# Mutating a minibinder against a Rothia antitoxin protein

The target is an antitoxin Xre/MbcA/ParS-like toxin-binding domain-containing protein from Rothia, or possibly one domain of it.

Target sequence: MCHTIDCKDAHAQAVIDQLVAEFTRDLESLPADFLASIDDIEDVKSRMRSLVARASVKGYGDLIGPVYDLDNTMKLLKVTSRAAISKQVKHHKLLRLTIENSESIFPVFQFEGRAVRGDIQQVLRAFGDADSFAVAQWFNTPLDGVTPLDLLDQGRLDTVLTEARALATGWQTV

Starting minibinder, 72 residues: MKVRIRFEVDGKVVTVNPEDKSYDIRVAEFDGRYHGNIVYRSPSGKRYFISFVFSPDQKEVNAKALPFGFRR

Predicted complex (target, then binder):
Amino acid sequence: MCHTIDCKDAHAQAVIDQLVAEFTRDLESLPADFLASIDDIEDVKSRMRSLVARASVKGYGDLIGPVYDLDNTMKLLKVTSRAAISKQVKHHKLLRLTIENSESIFPVFQFEGRAVRGDIQQVLRAFGDADSFAVAQWFNTPLDGVTPLDLLDQGRLDTVLTEARALATGWQTV
Amino acid sequence: MKVRIRFEVDGKVVTVNPEDKSYDIRVAEFDGRYHGNIVYRSPSGKRYFISFVFSPDQKEVNAKALPFGFRR
Repeated sequence: MCHTIDCKDAHAQAVIDQLVAEFTRDLESLPADFLASIDDIEDVKSRMRSLVARASVKGYGDLIGPVYDLDNTMKLLKVTSRAAISKQVKHHKLLRLTIENSESIFPVFQFEGRAVRGDIQQVLRAFGDADSFAVAQWFNTPLDGVTPLDLLDQGRLDTVLTEARALATGWQTV
Repeated sequence: MKVRIRFEVDGKVVTVNPEDKSYDIRVAEFDGRYHGNIVYRSPSGKRYFISFVFSPDQKEVNAKALPFGFRR
């Protein structure tokens, strides 16, 4: 009997092996005193996971940044069931992108610590049932060099909400 | 790519090739399709957000242009 990934993606395994070998070589080339100075390996591992999350969406990450999969999102939010995630999405508390084969990805920009940012939740409620891919891209689309996420980081929530409501209304018209 | 992205602004159809660098356009392949957006400035100076998705073999995409600008 063949494991799904192994049978289907012998080329993918070869790519993984090659990437692992390259990263190992790169790590071995780092100064030994730098490696010895790492106090918090879990922080380093978290940064590495973010890079993999970025790579997993390829060029799409230029549009929306890194994403987490369902398992990482559940761990981050301390949620133990997929139903609880779906309920948060239905109530506009969490932005989910559903891709082929009903897999879910979650833009990382919405998280702060172990929670979804409250300001983003307000904007998600303003969008309601608008297309989640368009919403995710909009958050990261610059206008004169400034994105809606930049404005939220600057505390300009009312400005962002006004725009989101206008877009939501426009997307709903015939 | 050869796709034409079409949208209407002020009663006039605008047609954009995603490779035309005179437009503020971002496109990326994801999940077997191309996703992207345009920030379009009309001749009157108004700005619009256009979101689109198309399949690799698609020649034309009709999209909706919605006002986009952080006004007070």

The site spans target helices, strands and loops. At one end, binder F30 lies against target Y60, I99, I105 and F133. In the middle, binder R26 and N37 hydrogen-bond to target T141 and Q137, respectively. Further along, binder F49 and the loop carrying L66, F68 and F70 cover a hydrophobic surface that includes target W138, L143, L167 and W171.

All structures and binding effects here are model predictions, so experiments might show something different.

## F49I and L66S

Think of F49I with L66S as a predicted downgrade to binding. On binder strand 5, F49 reaches target W138, T141 and W171, whereas isoleucine keeps only W171. In the binder loop, L66 rests against target L167, G170 and W171, which serine only grazes. Both mutations shrink the nonpolar cover around target W171, so either could be responsible. The starting design remains the running best.

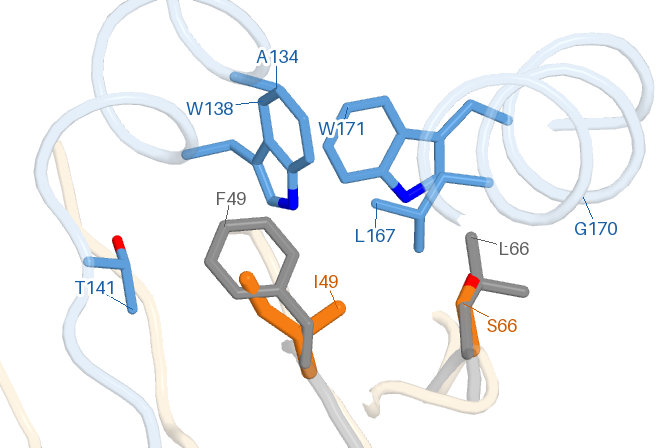
F49I and L66S near target W138, L167 and W171, with old side chains in gray, new ones in orange and target residues in blue. In every panel, a dashed line is a polar contact in that particular model; only those that persist from model to model count as bonds in the text.

## L66Y and G69R

Computed against the running best, L66Y with G69R is strongly negative for binding. The candidate has no reliable placement on the target. Tyrosine may be too bulky where L66 meets target L167 and W171, or arginine may disturb the loop where the G69 backbone hydrogen-bonds to target E163.

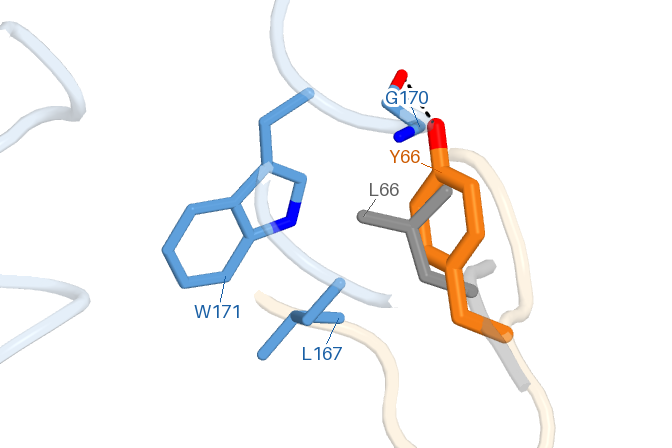
L66Y beside target L167, G170 and W171.

## E29W, H35Q and L66I

The prediction for E29W, H35Q and L66I, in summary: an improvement. On binder strand 3, E29 has no stable partner, while tryptophan lies against target L51 and R54 and makes a backbone hydrogen bond with target K58. Binder Q35 keeps histidine's contact with target F133 but loses Y60. Binder I66 covers the same target residues as leucine, preserving the hydrophobic match.

Binder N37 also gains a hydrogen bond to target T141. The added contacts may help, but no single mutation can be credited. All three are carried forward.

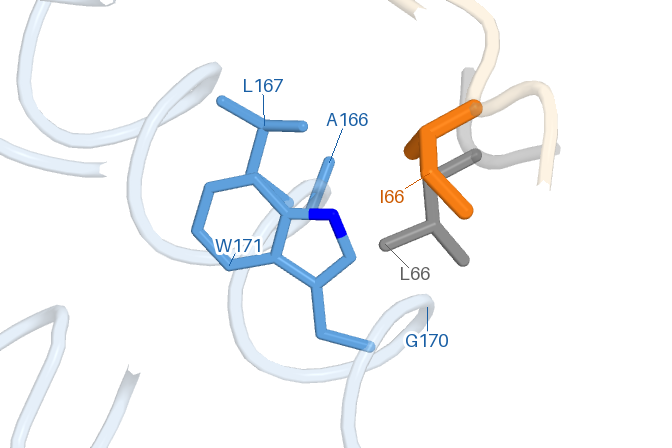
L66I beside target A166, L167, G170 and W171.

## S51A

With S51A on the binder, predicted affinity falls sharply relative to the running best. S51, on strand 5, only brushes target A134 and W171, and alanine settles against A134. These contacts do not explain so large a loss. Serine stays.

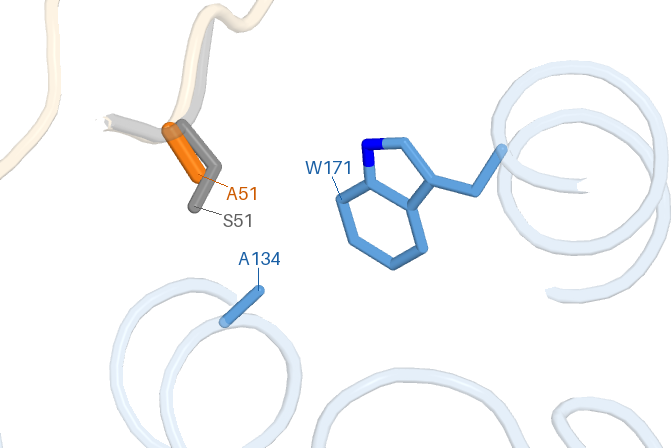
S51A near target A134 and W171.

## N37D, F68V and R72Q

Of the running best and the N37D, F68V, R72Q variant, the better predicted binder is the running best, by far. On binder strand 4, N37 hydrogen-bonds to target Q137 and T141. Aspartate, which is charged and lacks the amide donor, loses those bonds.

In the binder loop, V68 retains target L143 and adds L167, while position 72 has no lasting contact either way. Binder R26 gains hydrogen bonds, evidently without compensating. N37D is a plausible cause, though it is not isolated.

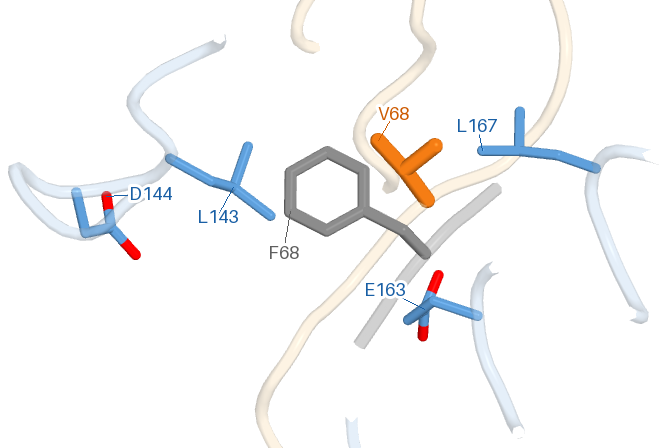
F68V near target L143, D144, E163 and L167.

## F49V

Think of F49V as a large downgrade to modelled binding. In the running best, F49 spans target W138, T141, L143, L167 and W171; with valine, no dependable complex emerges. This lone mutation suggests that a short, branched side chain cannot fill the space of the ring, consistent with the contacts lost by isoleucine.

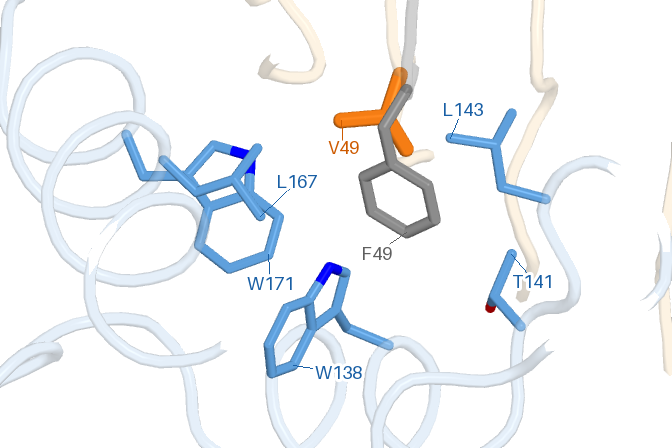
F49V among target W138, T141, L143, L167 and W171.

## F30D and G69L

The computed outcome for F30D with G69L is strongly negative for binding, and the candidate's position on the target is uncertain. Aspartate would bring a charge to the hydrophobic patch of target Y60, I99, I105 and F133 that F30 occupies. Leucine could also strain the binder loop near target E163, so the blame cannot be assigned.

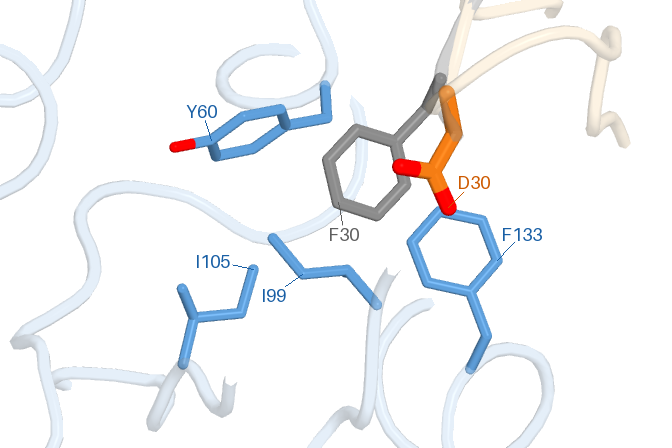
F30D laid onto the earlier design's pose, with target Y60, I99, I105 and F133.

## D24T, F30W and R71L

In summary, D24T, F30W and R71L are a major predicted setback, with no trustworthy binding geometry. Beforehand, binder D24 has no regular contact and R71 only skims target R156, so suspicion falls on the well-packed F30. Tryptophan is aromatic too but may be too large there, although the loop mutations could contribute.

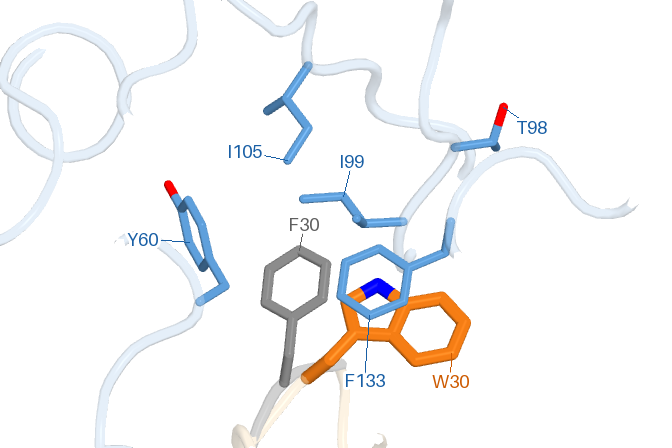
F30W laid onto the earlier design's pose, with target Y60, I99, I105 and F133.

## R33K

With R33K on the binder, predicted affinity increases relative to the running best. This strand 4 mutation keeps the positive charge, and neither side chain engages the target consistently. Binder F30 picks up target L97, which hints at an indirect effect, but the contacts offer no firm explanation. K33 is carried forward.

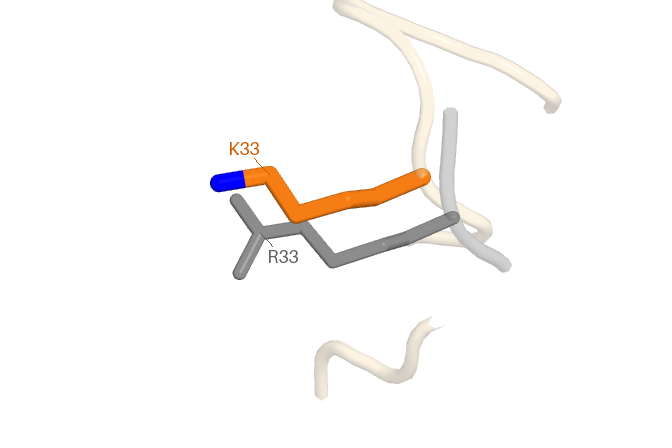
R33K, with no target residue close enough to be drawn.

## S51A in the K33 background

Between the running best and its S51A variant, the running best is predicted to bind far better. Here S51 rests against target W171, while alanine only grazes target A134. Elsewhere, binder W29 and Y34 lose target R54, and binder F30 loses target L97. A large penalty in both backgrounds suggests that the hydroxyl matters, perhaps by supporting local binder structure.

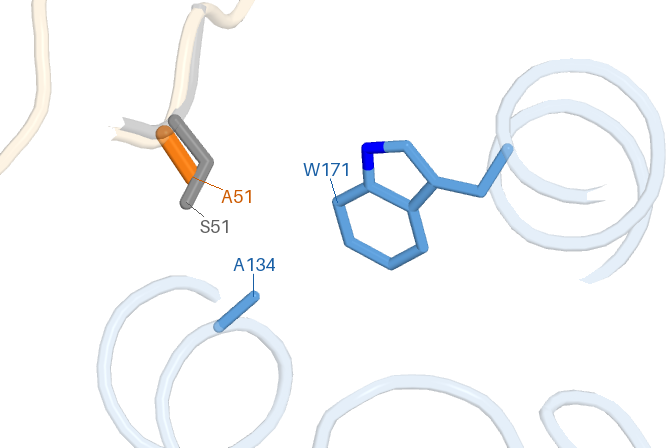
S51A beside target A134 and W171.

## A63P and G69S

Think of A63P with G69S as a predicted upgrade to binding. Binder position 63 has no persistent target contact before or after, and S69 keeps glycine's backbone hydrogen bond to target E163. Binder R26 gains a hydrogen bond to target T141 and binder R72 reaches target V146, while binder F30 and Y34 shed some packing.

Both replacements restrict backbone freedom, so they may steady the loop in a useful shape. Their effects are not separated, and both are carried forward.

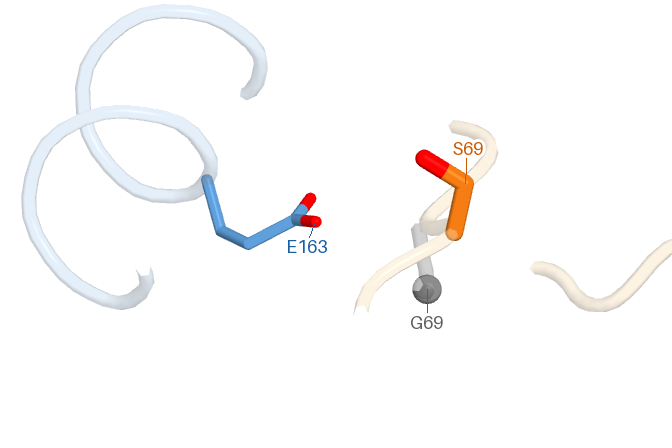
G69S beside target E163, with the old binder laid onto the new pose.

## W29R, D31S and F68L

Computed against the running best, W29R, D31S and F68L are negative for binding. Binder W29 by now has no stable contact, and neither does arginine. Binder S31 still touches target I99 and bonds to the backbone of target E100, while removing a like-charge pairing. The visible loss is at binder position 68, where leucine scarcely reaches the target L143 that phenylalanine covers. That may outweigh any electrostatic relief.

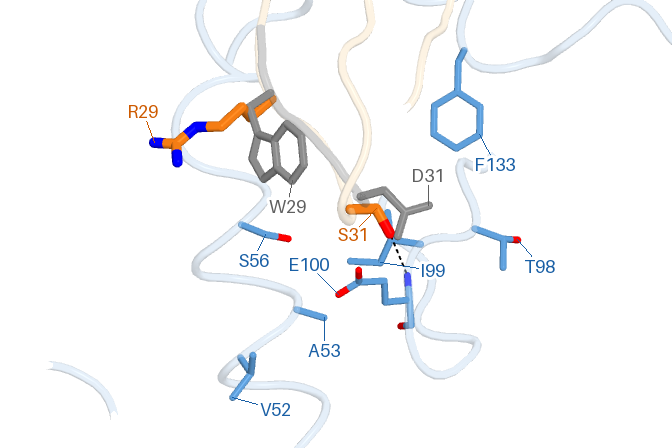
D31S and W29R with target residues including A53, I99, E100 and F133.

## G36D

The summary for G36D is a severe predicted setback. G36, on binder strand 4, lies just within reach of target L63 and Q137, and the aspartate candidate cannot be placed with confidence. There may be no room for a charged side chain here, either at the interface or within the binder's fold.

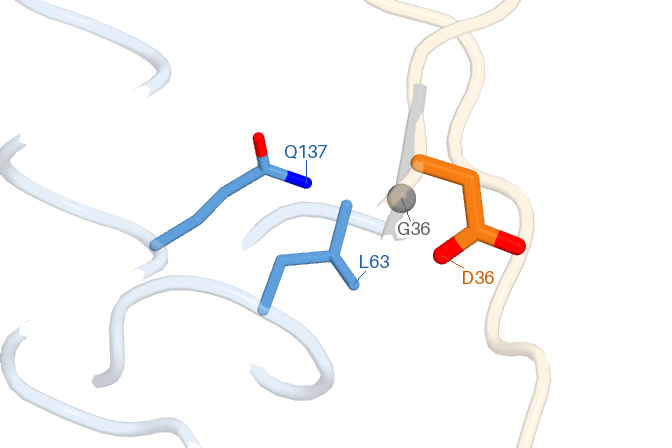
G36D near target L63 and Q137.

## F30R and R41K

With F30R and R41K on the binder, expected affinity drops far below that of the running best. Binder R30 retains target F133 but gives up Y60, I99 and I105, as might be expected of a charged group on a nonpolar patch. Binder K41, though still positive, loses arginine's salt bridge to target D144. Either loss could matter.

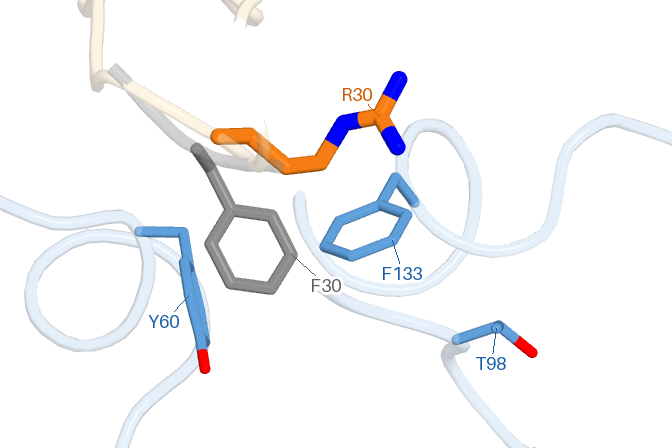
F30R near target Y60, T98 and F133, with the old binder laid onto the new pose.

## E19Y, V39L and R47H

Of the running best and the E19Y, V39L, R47H variant, the running best is much the better modelled binder. The variant finds no convincing pose. Histidine, shorter and mostly neutral, is unlikely to preserve the salt bridge from binder R47 to target D144. Leucine might crowd the target loop from T141 to L143, which binder V39 lightly touches. Binder E19 has no steady contact to lose.

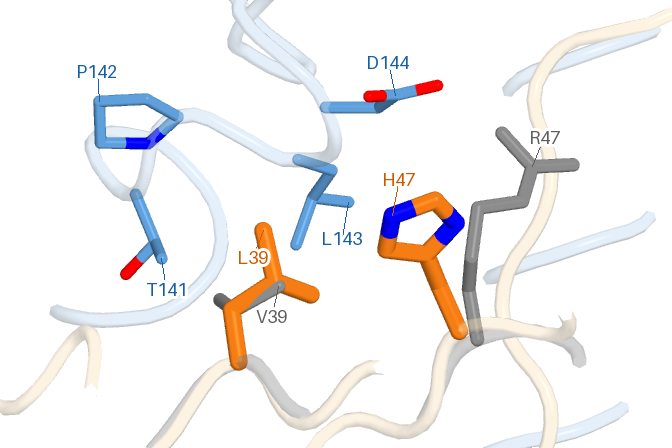
V39L and R47H laid onto the earlier design's pose, with target T141, P142, L143 and D144.

## N37Y

Think of N37Y as a downgrade to predicted binding. Tyrosine lies against target L63, Q137 and T141 but forfeits asparagine's hydrogen bonds, and binder R26 also lets go of target T141. New bonds from binder G36 and S51 to target Q137, and a salt bridge from binder R26 to target D62, do not make up the difference. As with aspartate, the likely lesson is that a compact, neutral amide suits this spot.

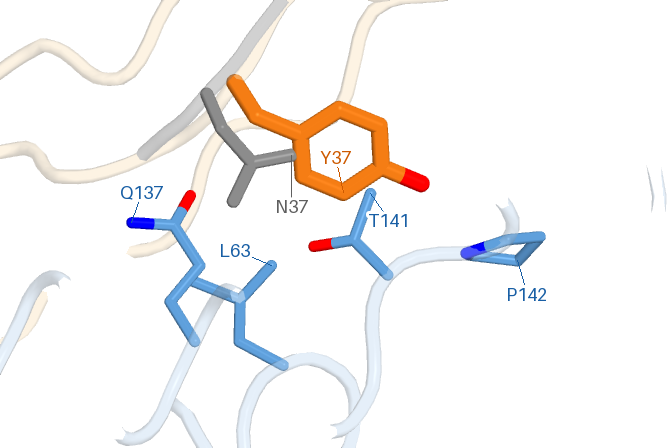
N37Y among target L63, Q137, T141 and P142.

## D31A and R72G

The computed outcome for D31A with R72G is about flat for binding. Alanine removes the like charge near target E100, but also loses the bond to that residue's backbone and most contact with target I99. Binder W29 and G32 bond to target E100 instead. Binder G72 trades packing against target V146 for a backbone hydrogen bond to target D144. Gains and losses appear to cancel, and neither mutation is kept.

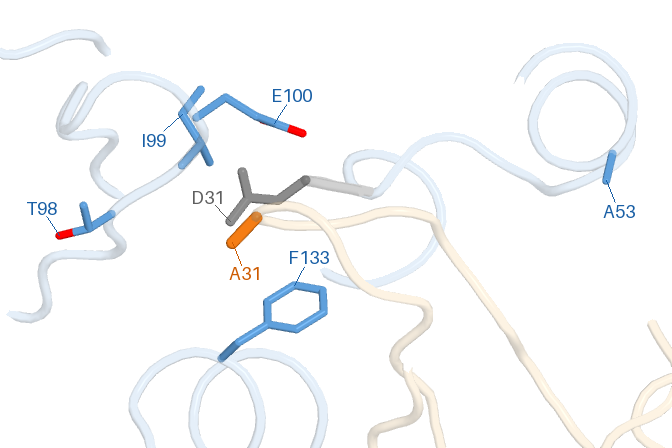
D31A near target T98, I99 and E100.

## The final design and what the target wants

The overall best carries E29W, R33K, H35Q, A63P, L66I and G69S. It is predicted to bind far better than the start, with a confidently modelled interface.

Final sequence: MKVRIRFEVDGKVVTVNPEDKSYDIRVAWFDGKYQGNIVYRSPSGKRYFISFVFSPDQKEVNPKAIPFSFRR

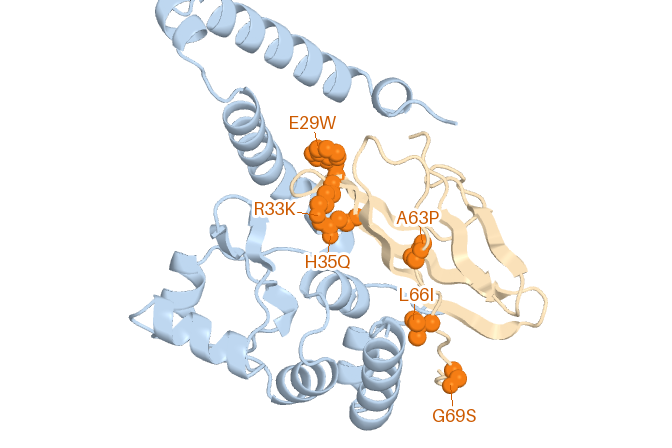
The final complex, with the target in pale blue, the binder in pale orange and side chains that differ from the start as orange spheres.

The predictions favor phenylalanine anchors at binder positions 30 and 49, the first against target Y60, I99, I105 and F133, the second against target W138, L143 and W171. Binder I66, F68 and F70 extend the hydrophobic cover. Between the anchors, binder N37 supplies an amide for target Q137 and T141, while binder R41 and R47 pair with target D144.

They also favor serine at binder position 51, lysine at 33, and P63 together with S69, for reasons the contacts do not settle. They argue against shrinking binder F49, removing the S51 hydroxyl, or placing aspartate at 36 or tyrosine at 37. Less directly, since the evidence comes from combined mutations, they discourage charge or extra bulk at binder position 30, serine or tyrosine at 66, smaller side chains at 68 and large ones at 69.